Recognition of a Cenarchaeum tetraphosphatase by a helical minibinder

The starting design was a 91-residue, four-helix minibinder that lay across the strands and neighbouring helices of its target, the asymmetrical bis(5'-nucleosyl)-tetraphosphatase of an unclassified Cenarchaeum.

Target sequence: MIYNMQTSAGVVLYRYDSLDKLFLLLKYPAGHWDFAKGHREVGETNKQAAVREVEEETGIKDVVFVSGFKKRILYSYNYAGRTMRKQVIFFLGHTLEEDVHLSNEHLDYVWLNYEDSLQRVTFDNARRILTSAYRFLHVTTK

Starting sequence: MKKSKEYYQEKLDEAEELMYQFLDEEEQKVAKKYIKENKGKVDDEESFVKALAEAFVVIIEKTEDIIFDDFPEMKEIAREHAEGFAKSVLQ

In silico complex, binder last:
Amino acid sequence: MIYNMQTSAGVVLYRYDSLDKLFLLLKYPAGHWDFAKGHREVGETNKQAAVREVEEETGIKDVVFVSGFKKRILYSYNYAGRTMRKQVIFFLGHTLEEDVHLSNEHLDYVWLNYEDSLQRVTFDNARRILTSAYRFLHVTTK
Amino acid sequence: MKKSKEYYQEKLDEAEELMYQFLDEEEQKVAKKYIKENKGKVDDEESFVKALAEAFVVIIEKTEDIIFDDFPEMKEIAREHAEGFAKSVLQ
């Protein structure tokens, strides 16, 4: 086994409700709120993993990526005396589907506007990703 | 003890192939180009580690929009990850 950086991939997934953009957040077993994401499997691209994880976690199959948005989160943690290194790759995606069929692995879900999503996400990295995604969607606000 | 330039050049090739396990295809193309352009500068452990650390930064800069502006500390974290990887290749 070679040096492992664990890779997960996910999507900042949004849909329209009238004129509002609503973002999907999932409640994970540990009680925190984050975007849909999970481990990349052997042979997958990051986008393939992200779409698969969205479908597995929520039943949503229709994900249209917003071109040009890809954000990487890097962190390290100690486990059993070893330094573990992880990356999570986030894309930005649109869906026309609103119905969520949660997998058994998640406790809850919510569709929220931008400001409520900022309040709901648990970790600062997710908040920064959401801010980046929102700015990206509205970069030409004049 | 002391390793030759050829040793580090070969380790750089090995490192590139191992990177493919955590890089997507677009990132692999950027890595391949950067390493090819900088391989001649690698002749010891320090330059080997530096080259891989900068390669990872360049990969992120070329394949991800606005990442270091939004995450100012992420550049050094990226270097730290690549340095750990580089040292593991030399073991």
């Amino acid at each position: 086994m070679i040096y492992n950086m664990q890779t997960s991939a996910g999507v900042v997934l949004y849909r329209y409700d009238s004129l509002d953009k609503l973002f999907l957040l999932l409640k994970y077993p540990a009680g925190h709120w984050d975007f849909a994401k999970g481990h990349r499997e052997v042979g997958e691209t990051n986008k393939q993993a992200a779409v698969r994880e969205v479908e597995e976690e929520t039943g949503i199959k229709d994900v249209v990526f917003v071109s040009g948005f890809k954000k990487r989160i890097l962190y390290s943690y100690n486990y059993a005396g070893r330094t573990m290194r992880k990356q999570v790759i986030f894309f930005l995606g649109h869906t026309l589907e609103e119905d969520v069929h949660l997998s058994n692995e998640h406790l809850d879900y919510v569709w929220l506007n931008y400001e409520d999503s900022l309040q709901r996400v648990t970790f600062d990295n997710a908040r920064r990703i959401l801010t980046s995604a929102y700015r990206f969607l509205h970069v030409t606000t004049k | 003890m002391k390793k030759s330039k050829e040793y580090y050049q070969e380790k750089l090739d090995e490192a590139e192939e191992l990177m493919y396990q955590f890089l997507d295809e677009e990132e692999q193309k950027v890595a391949k180009k950067y390493i090819k352009e900088n391989k001649g500068k690698v002749d010891d452990e320090e330059s080997f580690v530096k080259a891989l650390a900068e390669a990872f930064v360049v990969i992120i800069e070329k394949t991800e929009d606005i990442i270091f502006d939004d995450f100012p500390e992420m550049k050094e974290i990226a270097r730290e990850h690549a340095e750990g990887f580089a040292k593991s290749v030399l073991q």

All structures and effects on binding are a prediction model's estimates, plausible but unmeasured.

The binder's Asp24, Glu27 and Glu64 met a basic patch formed by target Lys70 and Arg72, while the loop after helix 3 reached target Arg128 and Arg135. Helix 4 followed the target strand from Ile73 to Ser76 and ended against target Tyr3.

The first design, Asp24Tyr/Glu27Lys/Ile60Leu/Glu64Asp, was predicted to be deleterious, so the starting sequence remained the working design. No reliable pose emerged. Removing one acid and reversing another's charge beside target Lys70 and Arg72 may have been responsible, though the edits were not separated.

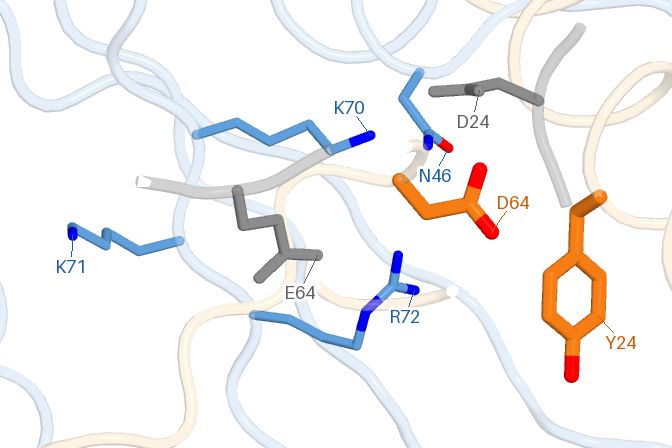
Glu64Asp and Asp24Tyr overlaid on the earlier pose near target Asn46, Lys70 and Arg72, with old side chains gray, new ones orange and target residues blue. Throughout, dashed lines are the polar contacts of just the one model drawn; the text goes by what most predictions agree on, which may be fewer bonds.

Met74Gln, in helix 4, was predicted to be strongly beneficial and entered the working design. Glutamine kept methionine's packing against target Ile73 and Leu74 and added a hydrogen bond to the Leu74 backbone. Satisfying an exposed strand backbone with an amide apparently outweighed contacts lost at binder Phe22 and Ile60.

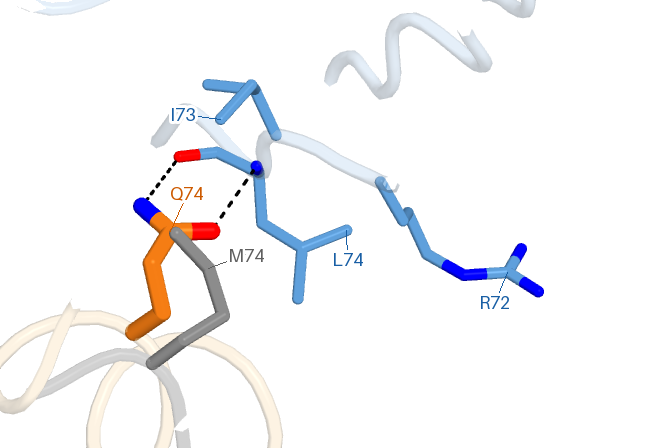
Met74Gln beside target Ile73 and Leu74.

In helix 3, Thr63Pro was predicted to be deleterious. Threonine had only grazed target Lys70, and proline made no lasting contact. Binder Glu64 lost its packing on target Lys70 and its bond to the Arg72 backbone, suggesting that proline distorted the helix.

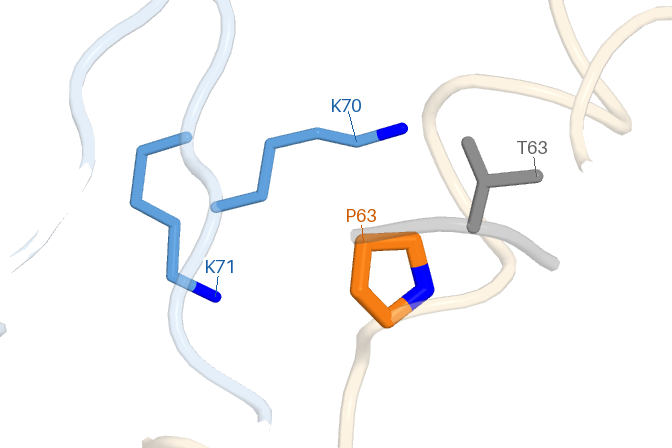
Thr63Pro near target Lys70 and Lys71, with the old binder overlaid on the new pose.

The combination Gln21Leu/Phe71Val/Glu73Ile/Glu80Trp was predicted to be strongly deleterious. The binder could not be placed with certainty. The edits removed helix 4's salt bridges to target Arg128 and Arg85, along with a loop ring that had rested on target Ile73, Arg128 and Ile129; any of these losses could have mattered.

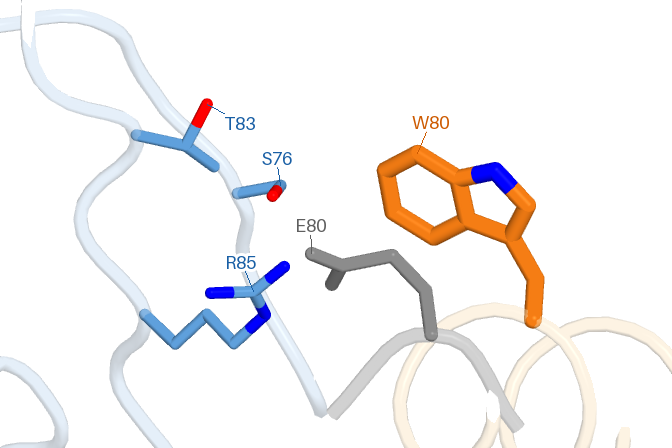
Glu80Trp near target Ser76 and Arg85.

For Glu80Pro, the prediction was also strongly deleterious, with no dependable pose. Glutamate had hydrogen-bonded to target Ser76 and paired with target Arg85. Proline could do neither and may also have bent helix 4.

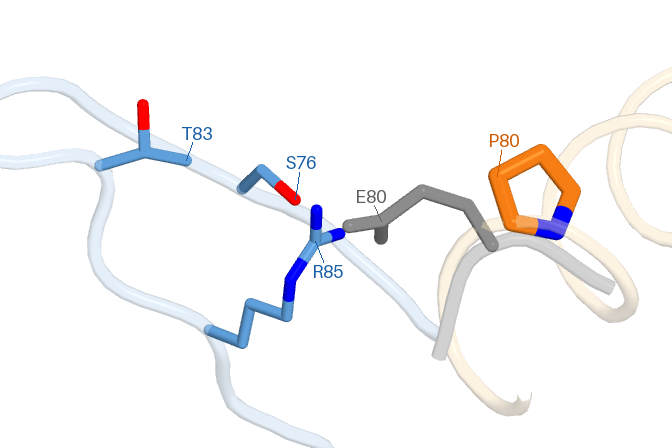
Glu80Pro near target Ser76 and Arg85.

Gln21Leu/Thr63Asn/Glu80Leu/Phe85Lys was predicted to be strongly deleterious and left the binding mode unresolved. Binder Gln21 and Thr63 had been marginal contacts, so likelier causes were the loss of the Glu80 acid and of the Phe85 ring on target Tyr3.

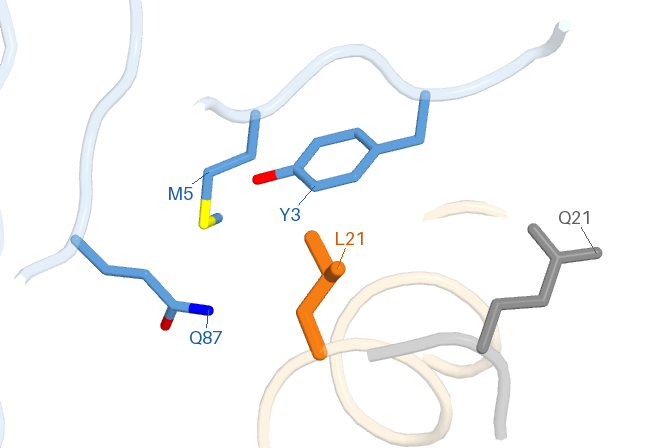
Gln21Leu overlaid on the earlier pose near target Tyr3, Met5 and Gln87.

In helix 2, Glu27Gln was predicted to be strongly deleterious. Glutamate had formed salt bridges with target Lys70 and Arg72, whereas its amide counterpart gave no trustworthy pose. Because the two are nearly the same size, charge was probably what counted.

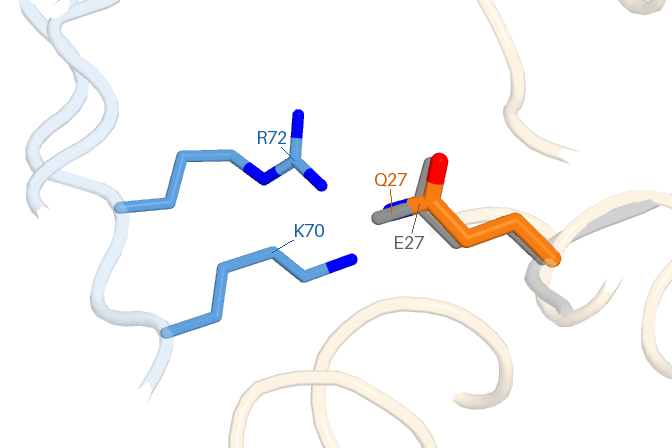
Glu27Gln overlaid on the earlier pose near target Lys70 and Arg72.

Glu64Tyr, in helix 3, was predicted to be highly deleterious. Tyrosine extended the packing to target Lys71 and Ile89 and hydrogen-bonded to target Arg72, but gave up glutamate's salt bridge and backbone bond to that arginine. Binder Asp70 also lost its bridge to target Arg135. Broader packing seemingly could not replace charge pairing.

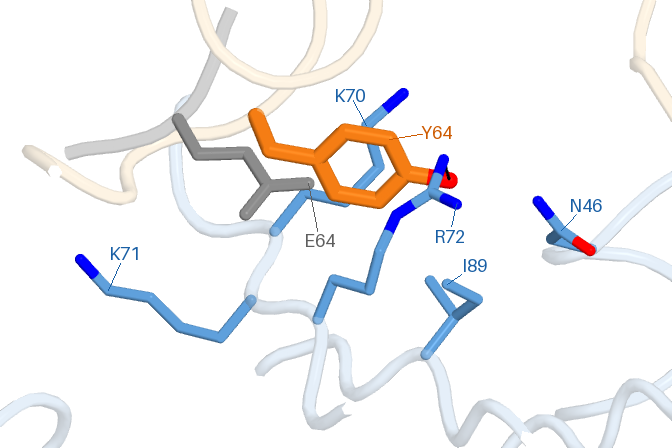
Glu64Tyr among target Lys70, Lys71, Arg72 and Ile89.

Together, Phe22Tyr/Asp24Tyr/Gln74Leu/Ala78Asn were predicted to be strongly deleterious, and the pose was uncertain. The edits removed the acid paired with target Lys70 and the amide bonded to the backbone of target Leu74. Either loss was a plausible cause, as was altering the ring against target Tyr3.

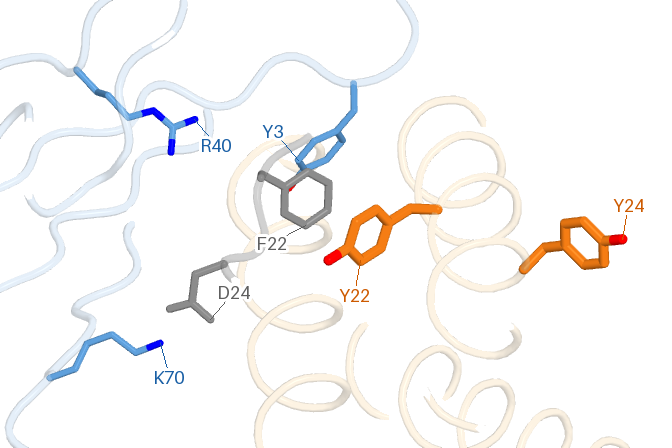
Asp24Tyr and Phe22Tyr overlaid on the earlier pose near target Tyr3, Arg40 and Lys70.

With Glu27Pro/Ile66Leu/Asp70Ala/Ser88Thr, the predicted effect was strongly deleterious, again without a reliable pose. Binder Glu27 had engaged target Lys70 and Arg72, and binder Asp70 had engaged target Ser132 and Arg135. Losing both acids and putting proline in helix 2 probably mattered more than the two conservative edits.

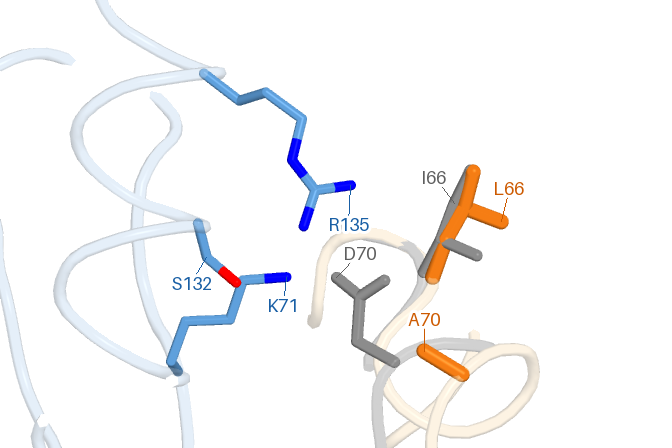
Asp70Ala and Ile66Leu overlaid on the earlier pose near target Lys71, Ser132 and Arg135.

Glu27Asp/Ile60Gln/Glu64Asp/Gly84Ala was predicted to be beneficial and joined Met74Gln in the working design. In helix 3, Gln60 hydrogen-bonded to the side chain and backbone of target Arg72 and lay against target Leu74, both of which isoleucine had only brushed. In helix 4, Ala84 turned glycine's faint contact with target Tyr3 and Arg85 into packing. The shortened acids let go of target Arg72, with Asp27 retaining target Lys70 and Asp64 turning to target Lys71. Binder Glu26 also paired with target Lys70, and binder Phe22 regained target Met5 and Gln87. No single edit could be credited.

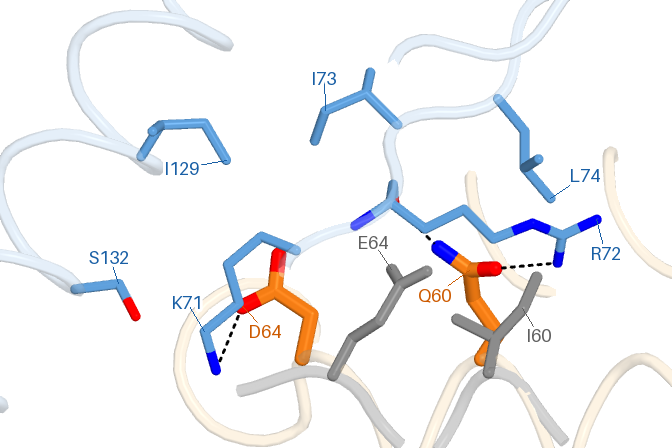
Glu64Asp and Ile60Gln near target Lys71, Arg72 and Leu74, with the old binder overlaid on the new pose.

Leu52Ile, in helix 3, was predicted to be strongly deleterious. Neither residue touched the target consistently, and binder Asp27 and Asp64 even gained salt bridges to target Arg72, so the contacts did not explain the result.

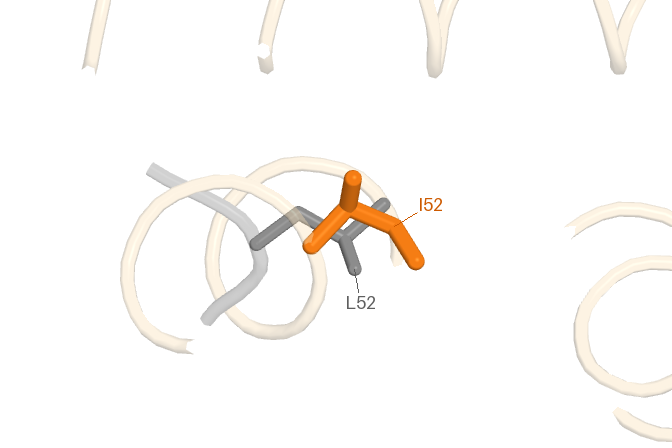
Leu52Ile, with no target residue near enough to draw.

For Leu18Phe, in helix 1, a strongly deleterious effect was predicted. The ring reached target Met1, where leucine had made no steady contact. Although other contacts formed too, binder Glu26 lost target Lys70, and binder Gln60 lost its hold on the target's Arg72 backbone and Leu74. The added bulk may have shifted the interface unfavourably.

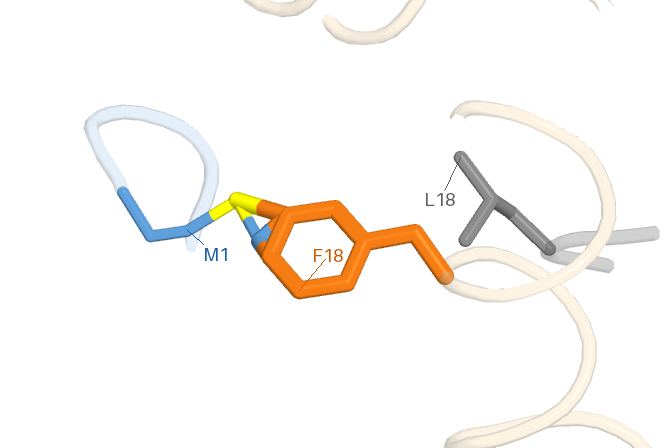
Leu18Phe beside target Met1.

Gln74Tyr was predicted to be highly deleterious and gave no convincing pose. Glutamine had lain against target Leu74 and bonded to its backbone, an arrangement that a large, rigid phenol presumably could not reproduce.

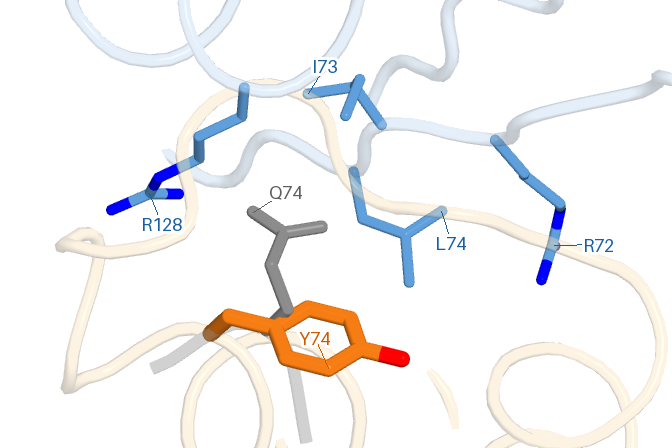
Gln74Tyr overlaid on the earlier pose near target Ile73, Leu74 and Arg128.

Phe68Gly, in the loop after helix 3, was predicted to be beneficial and was carried into the working design. Neither residue held a contact with the target, but binder Ile66 gained packing on target Phe136, while binder Asp64 ceased to rest on target Lys71. Glycine's backbone freedom may have let the helix end settle against the target.

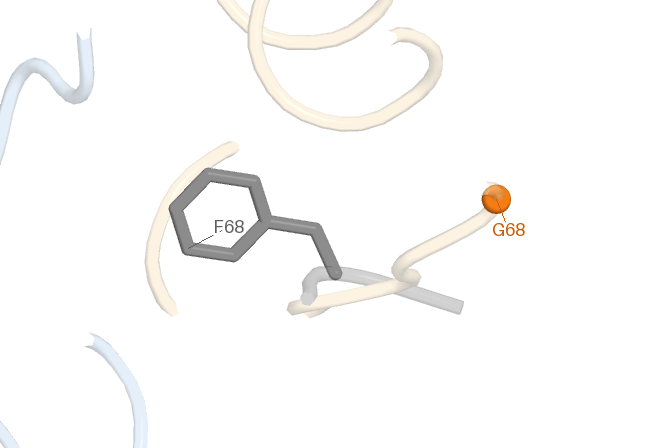
Phe68Gly, with the old binder overlaid on the new pose and no target residue near enough to draw.

In helix 1, Phe22Leu was predicted to be strongly deleterious. Leucine kept the packing on target Tyr3 and Met5 and the backbone bond to target Gln87, although binder Ile77 lost target Tyr75. The contacts explained little; the ring may simply have filled the site better.

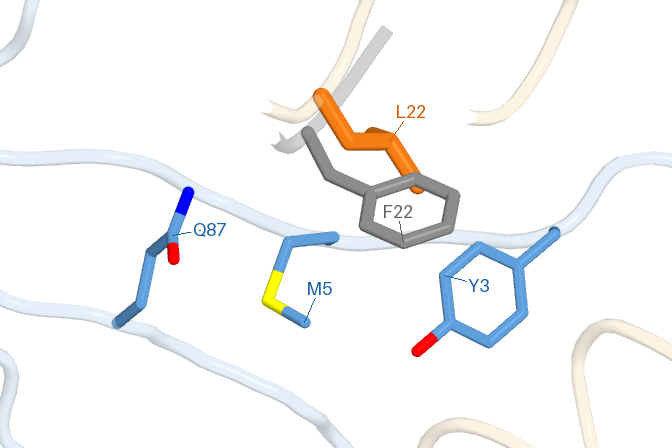
Phe22Leu beside target Tyr3, Met5 and Gln87.

The prediction for Gln60Trp was strongly deleterious. Tryptophan lay against target Arg72 and Leu74 but made neither of glutamine's hydrogen bonds, and binder Thr63, Ile66 and Ile67 also lost contacts. The site appeared to prefer a slender polar group to bulk.

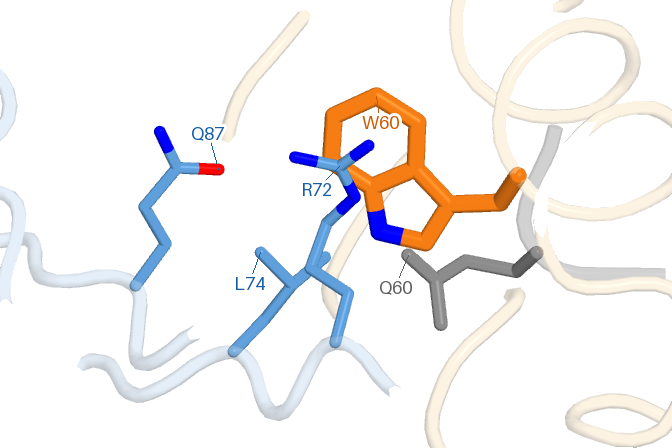
Gln60Trp beside target Arg72, Leu74 and Gln87.

The loop edit Phe71Ala was predicted to be highly deleterious. The ring had rested on target Arg128, whereas alanine found no lasting partner. The pose shifted, and binder Gln60 and Thr63 lost hydrogen bonds to the target strand, suggesting that the ring helped position the binder.

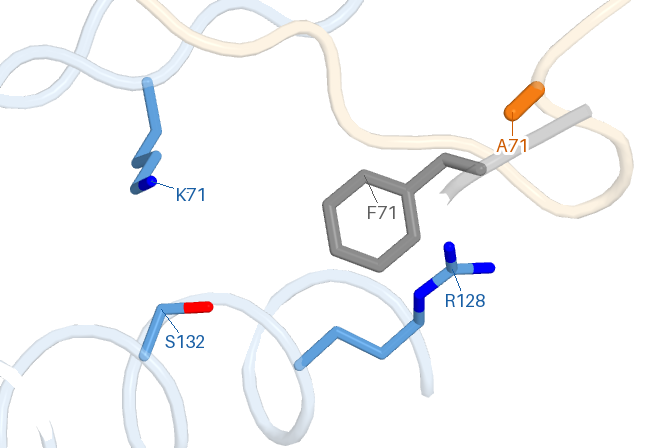
Phe71Ala near target Lys71, Arg128 and Ser132.

Asp24Lys, in the loop after helix 1, was predicted to be strongly deleterious, leaving no credible pose. Aspartate had paired with target Lys70, which a lysine would be expected to repel.

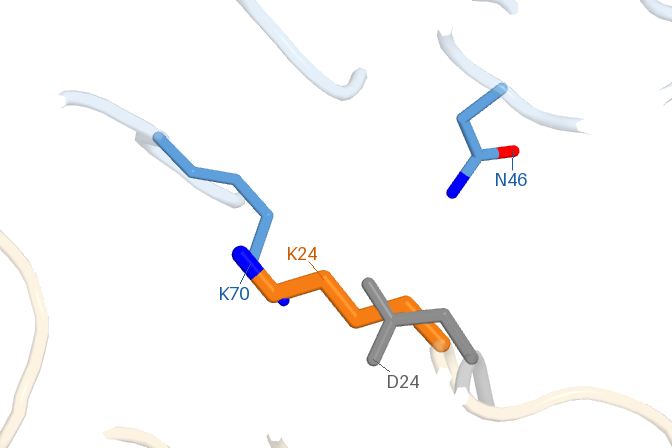
Asp24Lys overlaid on the earlier pose near target Asn46 and Lys70.

The best design overall carried Glu27Asp/Ile60Gln/Glu64Asp/Phe68Gly/Met74Gln/Gly84Ala. Its interface was modelled with confidence, and it was predicted to be far better than the start.

Final sequence: MKKSKEYYQEKLDEAEELMYQFLDEEDQKVAKKYIKENKGKVDDEESFVKALAEAFVVIQEKTDDIIGDDFPEQKEIAREHAEAFAKSVLQ

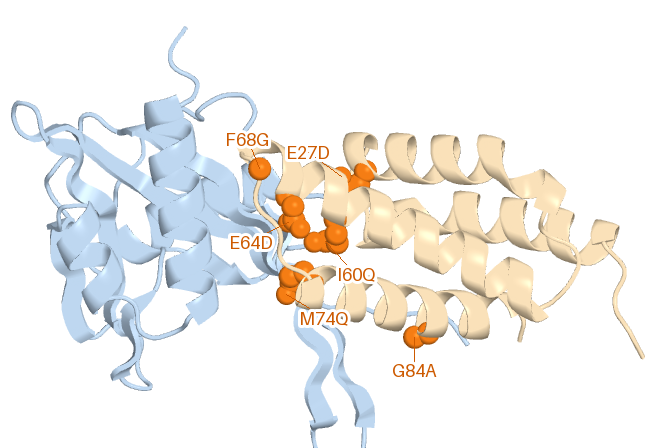
The final complex, with the target pale blue, the binder pale orange and side chains that differ from the start as orange spheres.

Against this target, the predictions favoured acids at binder positions 24, 26 and 27 around target Lys70, and glutamines at 60 and 74 to bond with the backbone of target Arg72 and Leu74. Gln74 had the clearest support, since it helped as a lone edit. Further binder acids completed the modelled interface: Asp69 met target Lys71 and Arg135, Glu73 met target Arg128, and Glu80 met target Arg85, beside the binder's unedited His81 on the strand.

The predictions also favoured phenylalanine at binder position 22, against target Tyr3 and Met5, and at 71, against target Arg128, along with glycine at 68. They disfavoured neutralising or reversing the interface acids, putting proline in helices, placing large rings at 18, 60, 64 or 74, and even exchanging binder Leu52 for isoleucine away from the interface.